# Reshaping a nanobody against a sugar transporter's binding protein

The target, a sugar ABC transporter substrate-binding protein from Pseudomonadota: MEIAVSYLVNIETTPMPSSMVMGKDVIHLETDVHATQDNKWGFPQDAWIPYLSVDYVVQKVGDADFMEFGQMLPMSAADGAHYAHSVKMKGPGAYRVSLKYTPPDEKGYARHTDRETGLPQWFSPFTETFTFTYPQG

The starting binder, a nanobody: EVQLQASGGGLVQPGGSLRLSCAASGITFSILLMSWYRQAPGKQREVVATINNSGLIVYQDSVEGRFTISRDMAKNTVYLQMNSLKPEDTAVYFCNARVSRDYTNYYWGQGTQVTVSS

In silico complex, binder last:
């Protein structure tokens, strides 16, 4: 599974859940999650992996009181499907993002288990950490 | 009224261990995320470890590998197992519970002193 994390600004969605906001200093934090060629679960290479649970925590370097958290939402954009959520930043600075990826079966994505068409168990949940500077966008 | 009670502090020698606990009472809603903070005299408060409802865990770099955060969902209690303690870990430790994504809606526990000295 290949993972990338990035952010955008000035993003709008429909529906716009009440947990998502817009505004100055609000980013659209997103993660792109695509299958590798050697994956064991029948996805074509570079296919987006649906039904993940993606939990996040955003911390600011040097400001222990800042913490934004939640679970990302699946959505489509012109460059493909991804998981994302809005995050209200606390001004410029260095930030740390921790993302926990839980396999699709938690959300009810079925897996064949018979001898002829069955697949091995899903990967175990795992957490990745990224740092970035929010600047200005 | 929501109350958090932290306990388990004390005096230990370098290399020793302590287990902190923080139980929440008066809760009529879900706690979404719990954290341990610490503050040494003359220093800024810092986040030590964080855990959410799905088991996402984040540690401060200086404690990763030595401290373990865990949670008992049935008891609304968070724990911090502190191993291989160093003098630099000396501080008052606080627990914090967040009940919404709004980072201004949270509760603090009373602090417990941890002192690491020979």
């Amino acid at each position: 599974m290949e993972i990338a994390v990035s952010y955008l600004v000035n993003i709008e969605t429909t529906p716009m859940p009440s947990s998502m906001v817009m505004g100055k200093d609000v980013i659209h934090l997103e993660t792109d999650v695509h299958a590798t060629q050697d994956n064991k679960w029948g996805f074509p290479q570079d296919a987006w992996i649906p039904y993940l649970s993606v939990d996040y925590v955003v911390q600011k370097v040097g400001d222990a009181d800042f913490m934004e958290f939640g679970q990302m939402l699946p959505m489509s954009a012109a460059d493909g499907a991804h998981y994302a959520h809005s995050v209200k930043m606390k001004g410029p600075g260095a930030y740390r993002v921790s993302l926990k990826y839980t396999p699709p079966d938690e959300k009810g994505y079925a897996r064949h288990t018979d001898r002829e068409t069955g697949l091995p168990q899903w990967f175990s949940p795992f957490t990745e950490t990224f740092t970035f500077t929010y600047p200005q966008g | 009224e929501v109350q958090l009670q932290a306990s388990g502090g004390g005096l230990v020698q370098p290399g020793g261990s302590l287990r902190l606990s923080c139980a929440a009472s008066g809760i009529t809603f879900s706690i979404l995320l719990m954290s341990w903070y610490r503050q040494a005299p003359g220093k800024q408060r810092e986040v030590v470890a964080t855990i959410n409802n799905s088991g996402l865990i984040v540690y401060q770099d200086s404690v990763e590998g030595r401290f373990t955060i865990s949670r008992d969902m049935a008891k609304n209690t968070v724990y911090l197992q502190m191993n291989s303690l160093k003098p630099e870990d000396t501080a008052v430790y606080f627990c914090n519970a967040r009940v919404s994504r709004d980072y201004t809606n949270y509760y603090w526990g009373q602090g417990t002193q941890v002192t690491v000295s020979s």

The site is mostly beta strand, with an adjoining loop. Leu32 and Leu33, in the binder's CDR1, cover a hydrophobic patch formed by target Met67 and Phe69. CDR2 lies across the strands bearing target Asp55 and Lys100, while CDR3 reaches target Glu68 and Phe69. The framework also makes contact.

Residues are numbered sequentially along each chain, not by an antibody scheme. Every mutation is in the binder, and each mutant is compared with its parent, the best design so far. All structures and changes in binding are computed predictions, not measurements.

## 1. Leu32Arg

Leu32 rests against target Phe69. What happens when arginine takes its place?

Prediction: The mutation is strongly deleterious, and the parent stays. Arg32 still lies against target Phe69, and binder Tyr103 gains contact with target Phe66, so the contacts do not explain the loss.

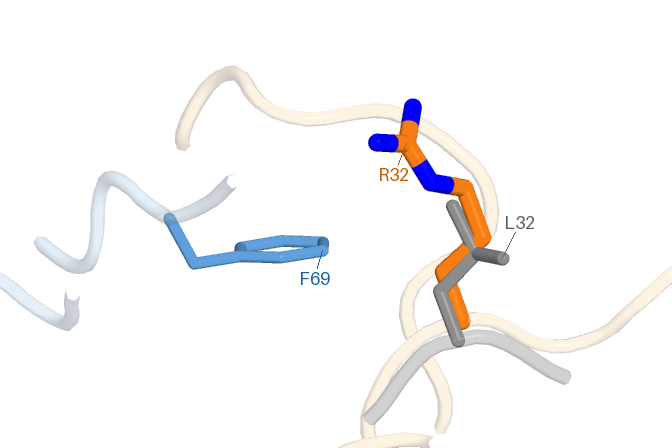
Leu32Arg beside target Phe69, with the old side chain gray, the new one orange and the target's residues blue. Dashes in these pictures mark polar contacts in a single prediction; the description keeps to bonds found in a majority of the models.

## 2. Ser54Arg

In CDR2, Ser54 hydrogen-bonds to target Asp55 and, through its backbone, to target Lys100. How does a long, positive side chain fare here?

Prediction: It stabilizes the complex, and this mutant becomes the parent. Arg54 keeps the backbone bond, forms salt bridges with target Asp55 and Glu106, and hydrogen-bonds to target Ser53. The gain probably comes from reaching acidic groups that serine is too short to span.

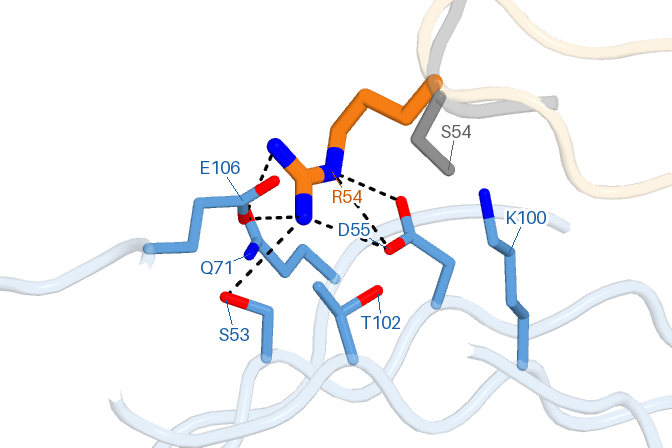
Ser54Arg with target Ser53, Asp55, Lys100 and Glu106.

## 3. Leu33Asp

Leu33 sits against target Met67 and Phe69. What does a short, acidic replacement do?

Prediction: The complex is greatly destabilized, and the mutation is dropped. Asp33 keeps target Phe69 but loses Met67. The binder shifts, making some new contacts but breaking the salt bridge from its Arg45 to target Asp65. Placing a charge against this hydrophobic patch is likely costly.

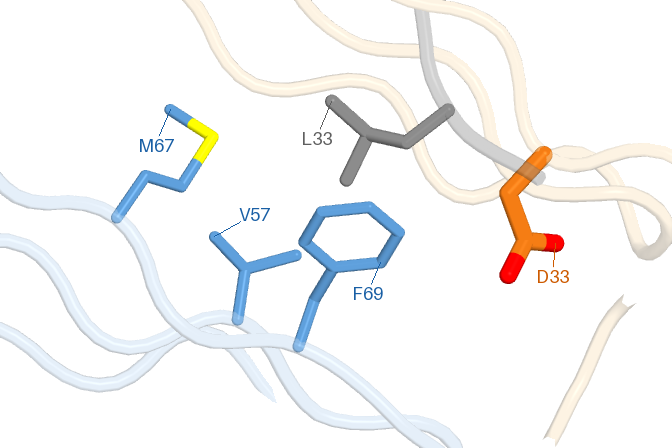
Leu33Asp with target Val57, Met67 and Phe69.

## 4. Ser100His/Arg101Tyr/Tyr103Arg

In the parent's CDR3, Ser100 and Arg101 only graze the surface around target Phe69, while Tyr103 leans on target Phe66 and Glu68. What follows from changing all three?

Prediction: The combination is neutral and is not kept. Tyr101 settles on target Phe69 and Gly70, while His100 and Arg103 make only faint contact. One aromatic contact may simply be replacing another.

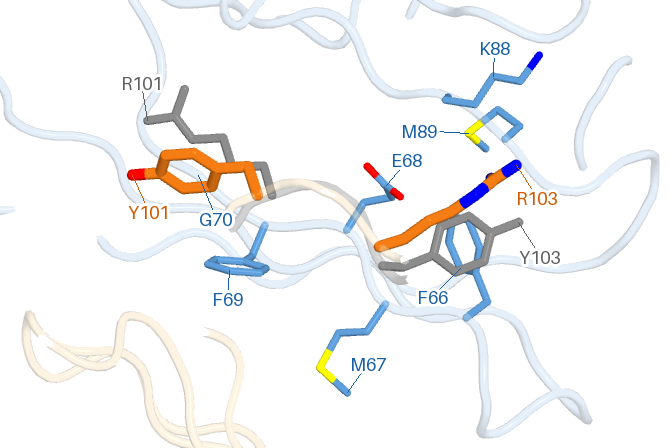
Arg101Tyr/Tyr103Arg with target Phe66, Glu68, Phe69 and Gly70.

## 5. Leu33Ile/Val58Phe/Ser100Gly

Leu33 covers target Met67 and Phe69, Val58 in CDR2 brushes target Val57, Gln59 and Ser98, and Ser100 skims target Phe69. How do an isomer, a ring and a glycine compare?

Prediction: This mutant is far inferior by the score and is discarded. No reliable binding pose emerges. Phenylalanine may crowd the strands, or beta-branched isoleucine may fit poorly, but the effects cannot be separated.

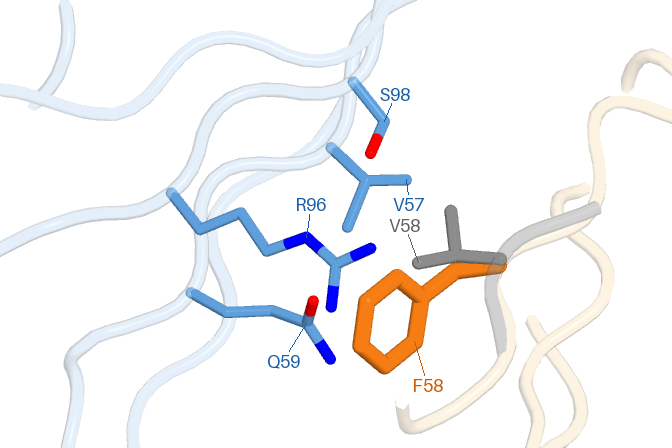
Val58Phe, laid onto the parent's pose, with target Val57, Gln59, Arg96 and Ser98.

## 6. Leu33Met/Gly55Val/Leu56His

Leu56 in CDR2 nestles among target Asp55, Tyr56, Val57, Ser98 and Lys100, the last of which binder Gly55 grazes. What if both change, along with Leu33 on the hydrophobic patch?

Prediction: The set is highly deleterious, so the parent stands. The binder can no longer be placed with confidence. Polar histidine may be a poor substitute for leucine, and valine may strain the loop, though no single mutation can be blamed.

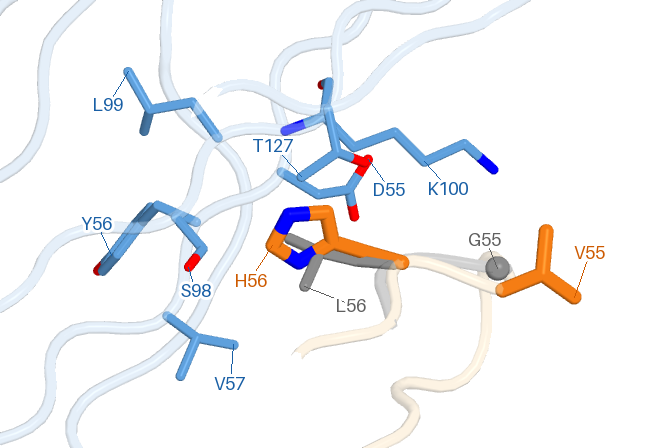
Gly55Val/Leu56His, laid onto the parent's pose, with target Asp55, Val57, Ser98 and Lys100.

## 7. Ser35Phe

Ser35, at the end of CDR1, lightly touches target Met67. What does a large aromatic side chain do there?

Prediction: It sharply destabilizes the complex and is rejected. Phe35 does press against target Met67, so the contacts alone give no explanation. The ring may be too bulky for the space.

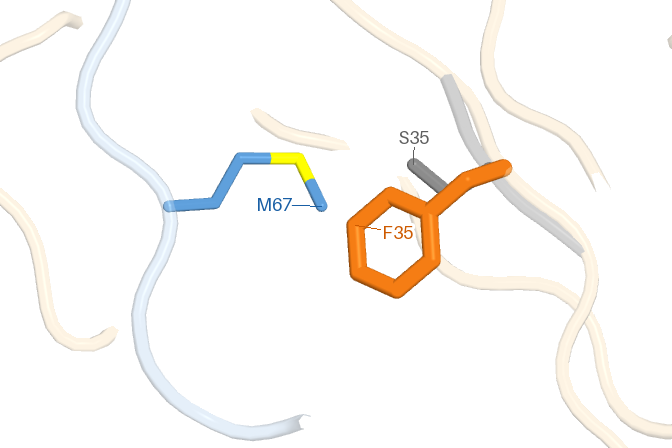
Ser35Phe beside target Met67.

## 8. Leu32Arg/Asn52Thr/Arg101Asn

Leu32 contacts target Phe69, Asn52 in CDR2 hydrogen-bonds to target Asp55, and Arg101 loosely skirts target Glu68 and Phe69. How do these three mutations work together?

Prediction: The combination is beneficial, and all three carry forward. Arg32 stays on target Phe69, while Thr52 gives up the hydrogen bond and just brushes target Val57. Asn101 fits against target Glu68 and Phe69, hydrogen-bonding to the latter's backbone. That closer fit may help, but no mutant isolates it. Leu32Arg was predicted to be very harmful in the starting design, so its effect seems to depend on context.

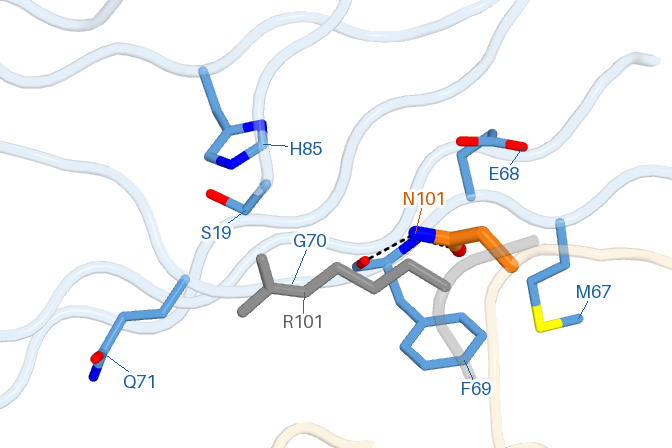
Arg101Asn with target Glu68, Phe69 and Gly70.

## 9. Arg54Leu/Leu56Ala/Tyr59Glu

Arg54 pairs with target Asp55 and Glu106, Leu56 spans the strands, and Tyr59 grazes target Arg96. What comes of rewriting this part of CDR2?

Prediction: The result is far inferior by the score and is set aside. Leu54 touches target Asp55 without salt bridges, Ala56 retains only target Lys100, and Glu59 stays marginal. Binder Arg98 also leaves target Phe69. Lost charge pairing and packing probably outweigh the new contacts made by binder Gly55 and Val58.

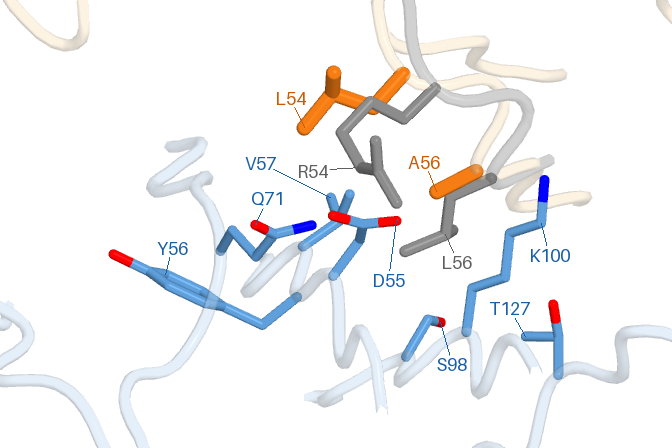
Arg54Leu/Leu56Ala with target Asp55, Tyr56, Val57 and Lys100.

## 10. Tyr106Gln

Tyr106 in CDR3 makes glancing contact with target Asp65. Does its ring matter?

Prediction: The swap is neutral, and the parent is retained. Gln106 has no lasting contact with the target, suggesting that this position contributes little.

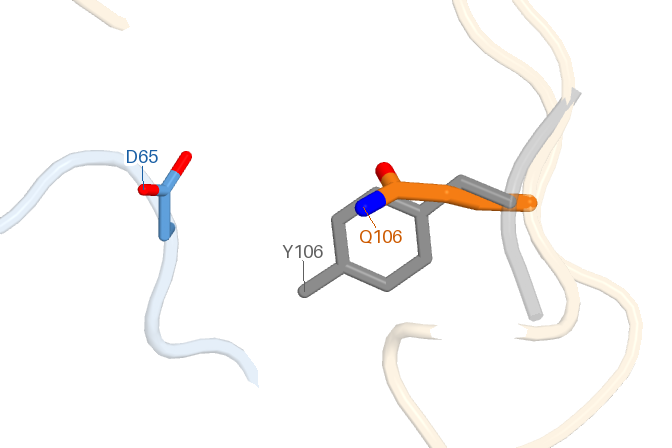
Tyr106Gln with target Asp65.

## 11. Ser30Pro/Asn53Asp/Thr104Ala

These residues, one in each CDR, have no steady partner on the target. What do added rigidity, a negative charge and a smaller side chain bring?

Prediction: Stability is essentially unchanged, and none is adopted. The replacements also stay clear of the target, which likely explains the tolerance.

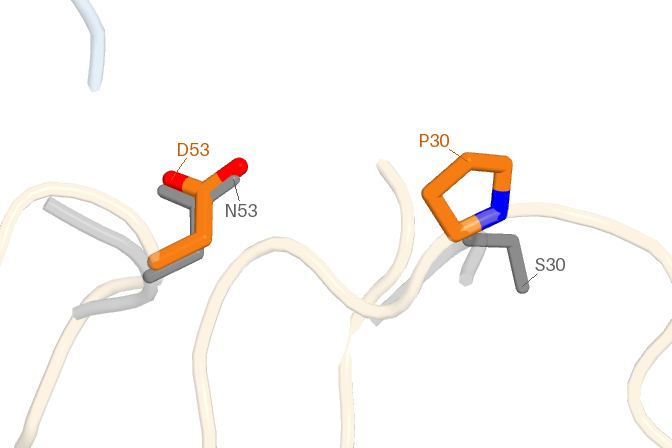
Ser30Pro/Asn53Asp, with no target residue close enough to draw.

## 12. Phe29Ser/Ile57Glu/Asn105Asp

Phe29 in CDR1 and Asn105 in CDR3 lie off the interface, and Ile57 in CDR2 skims target Thr127. How does a more polar, more acidic set perform?

Prediction: It ties with the parent, which remains. None of the new side chains holds on to the target, although binder Leu56 gains contact with target Thr127. These positions appear peripheral.

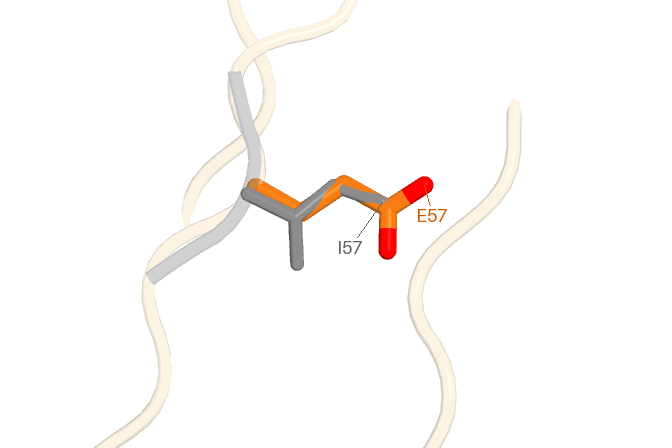
Ile57Glu, with no target residue near enough to show.

## 13. Thr104Ala

Thr104 in CDR3 makes no regular contact with the target. What does alanine do on its own?

Prediction: The effect is neutral, and threonine stays. Ala104 likewise finds no partner, in keeping with mutant 11.

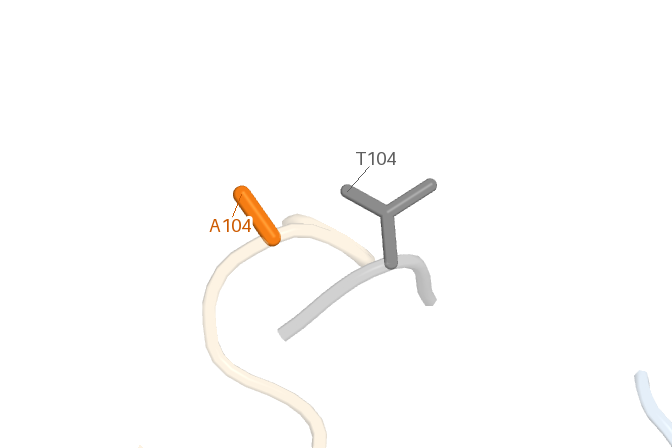
Thr104Ala, with no target residue in drawing range.

## 14. Phe29Ser/Asn53Asp/Ile57Glu

Of these three residues, only Ile57 reaches the target, lightly, at Thr127. Does regrouping earlier mutations change their effect?

Prediction: The complex is neither stabilized nor destabilized, and the parent is kept. Ser29 and Asp53 remain unengaged, and Glu57 grazes target Thr127. Binder Gly55, Leu56 and Val58 pick up contacts with the strands, apparently without net benefit.

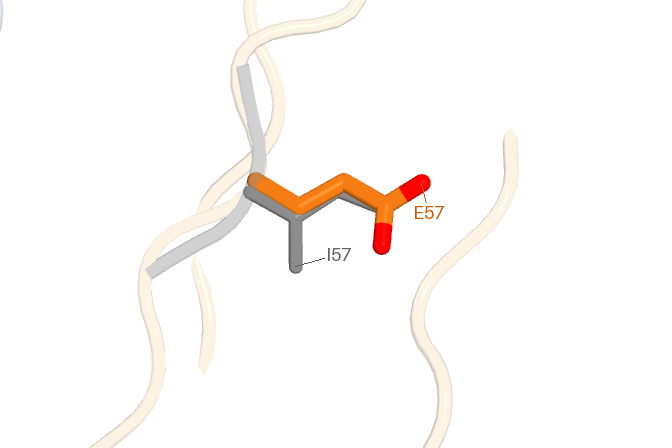
Ile57Glu, with no target residue close enough to include.

## 15. Leu33Asp/Arg54Thr/Leu56Trp

Leu33 covers target Met67 and Phe69, Arg54 bridges target Asp55 and Glu106, and Leu56 lies across the strands. What happens with an acid, a short polar residue and a large ring?

Prediction: Together they are severely deleterious and are abandoned. No dependable pose is found. Leu33Asp was already predicted to be damaging alone, and losing arginine's charge or adding tryptophan's bulk may compound that.

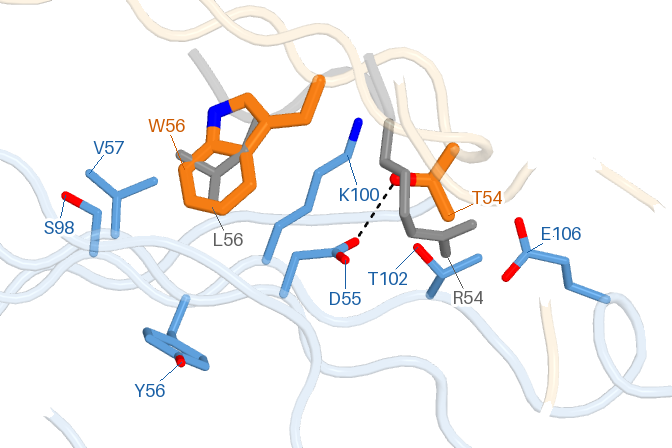
Arg54Thr/Leu56Trp with target Asp55, Val57, Lys100 and Glu106.

## 16. Leu33Gln/Arg54Ser/Asn101Ser

Leu33 and Asn101 both engage target Phe69, and Arg54 pairs with target Asp55 and Glu106. How do uncharged polar replacements fare?

Prediction: They greatly destabilize the complex, leaving the parent in place. The binder's position becomes uncertain. Reverting to Ser54 undoes an earlier gain, and glutamine probably suits the hydrophobic patch poorly, but each mutation's share is unknown.

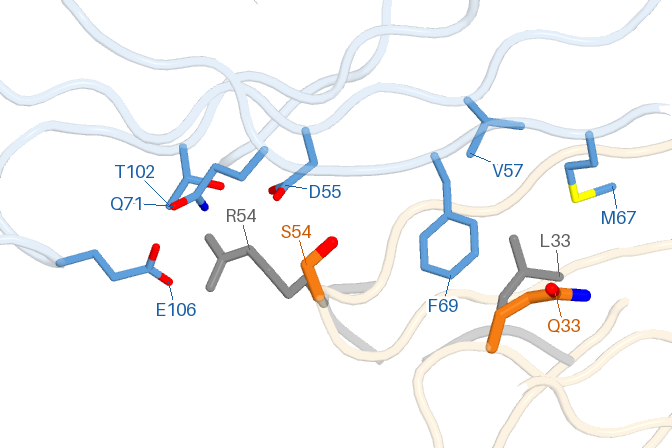
Leu33Gln/Arg54Ser with target Asp55, Met67, Phe69 and Glu106.

## 17. Val58Arg

In this parent, Val58 rests on target Val57. What does arginine do in that spot?

Prediction: The mutant is far inferior by the score and is not kept. It has no convincing pose from which to read contacts. Since the mutant containing Phe58 also fared badly, there may be little room for a large side chain here.

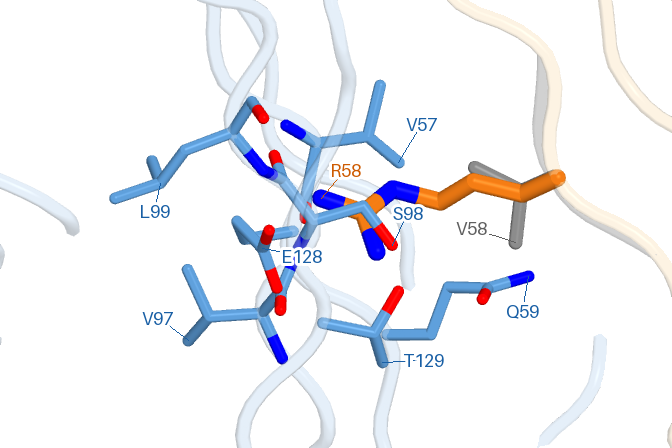
Val58Arg, laid onto the parent's pose, with target Val57, Gln59, Ser98 and Glu128.

## The resulting design

The best design is mutant 8, which carries Leu32Arg/Asn52Thr/Ser54Arg/Arg101Asn relative to the start. It is far superior to the start by the score, and its interface is predicted with confidence.

Its sequence: EVQLQASGGGLVQPGGSLRLSCAASGITFSIRLMSWYRQAPGKQREVVATITNRGLIVYQDSVEGRFTISRDMAKNTVYLQMNSLKPEDTAVYFCNARVSNDYTNYYWGQGTQVTVSS

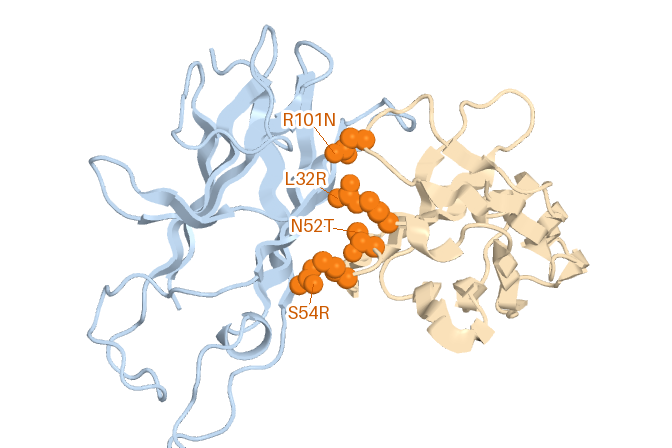
The final complex, with the target pale blue, the binder pale orange and the side chains that differ from the start as orange spheres.

## What this target wants

The predictions favor a long, positive side chain at binder position 54, where arginine reaches target Asp55 and Glu106. This is the only gain traced to a single mutation.

They also favor modestly sized hydrophobic residues: Leu33 on target Met67 and Phe69, Leu56 across the strands, and Val58 on target Val57. The case for Leu56 is less direct, as it never changes alone. Asn101, bonded to the backbone of target Phe69, is favored as a package with Arg32 and Thr52.

Several untested binder residues complete the modelled interface. Tyr37 and Val47 meet target Ala64, and Arg98 holds target Asp65 and Phe69. Binder Arg45 and Asp61 form salt bridges with target Asp65 and Arg96, respectively.

The predictions argue against an acid at binder position 33, bulk at 35 or 58, and stripping away the charge at 54 together with the packing at 56. Binder positions 29, 30, 53, 57 and 104 to 106 tolerate the replacements tried, but offer no predicted gain.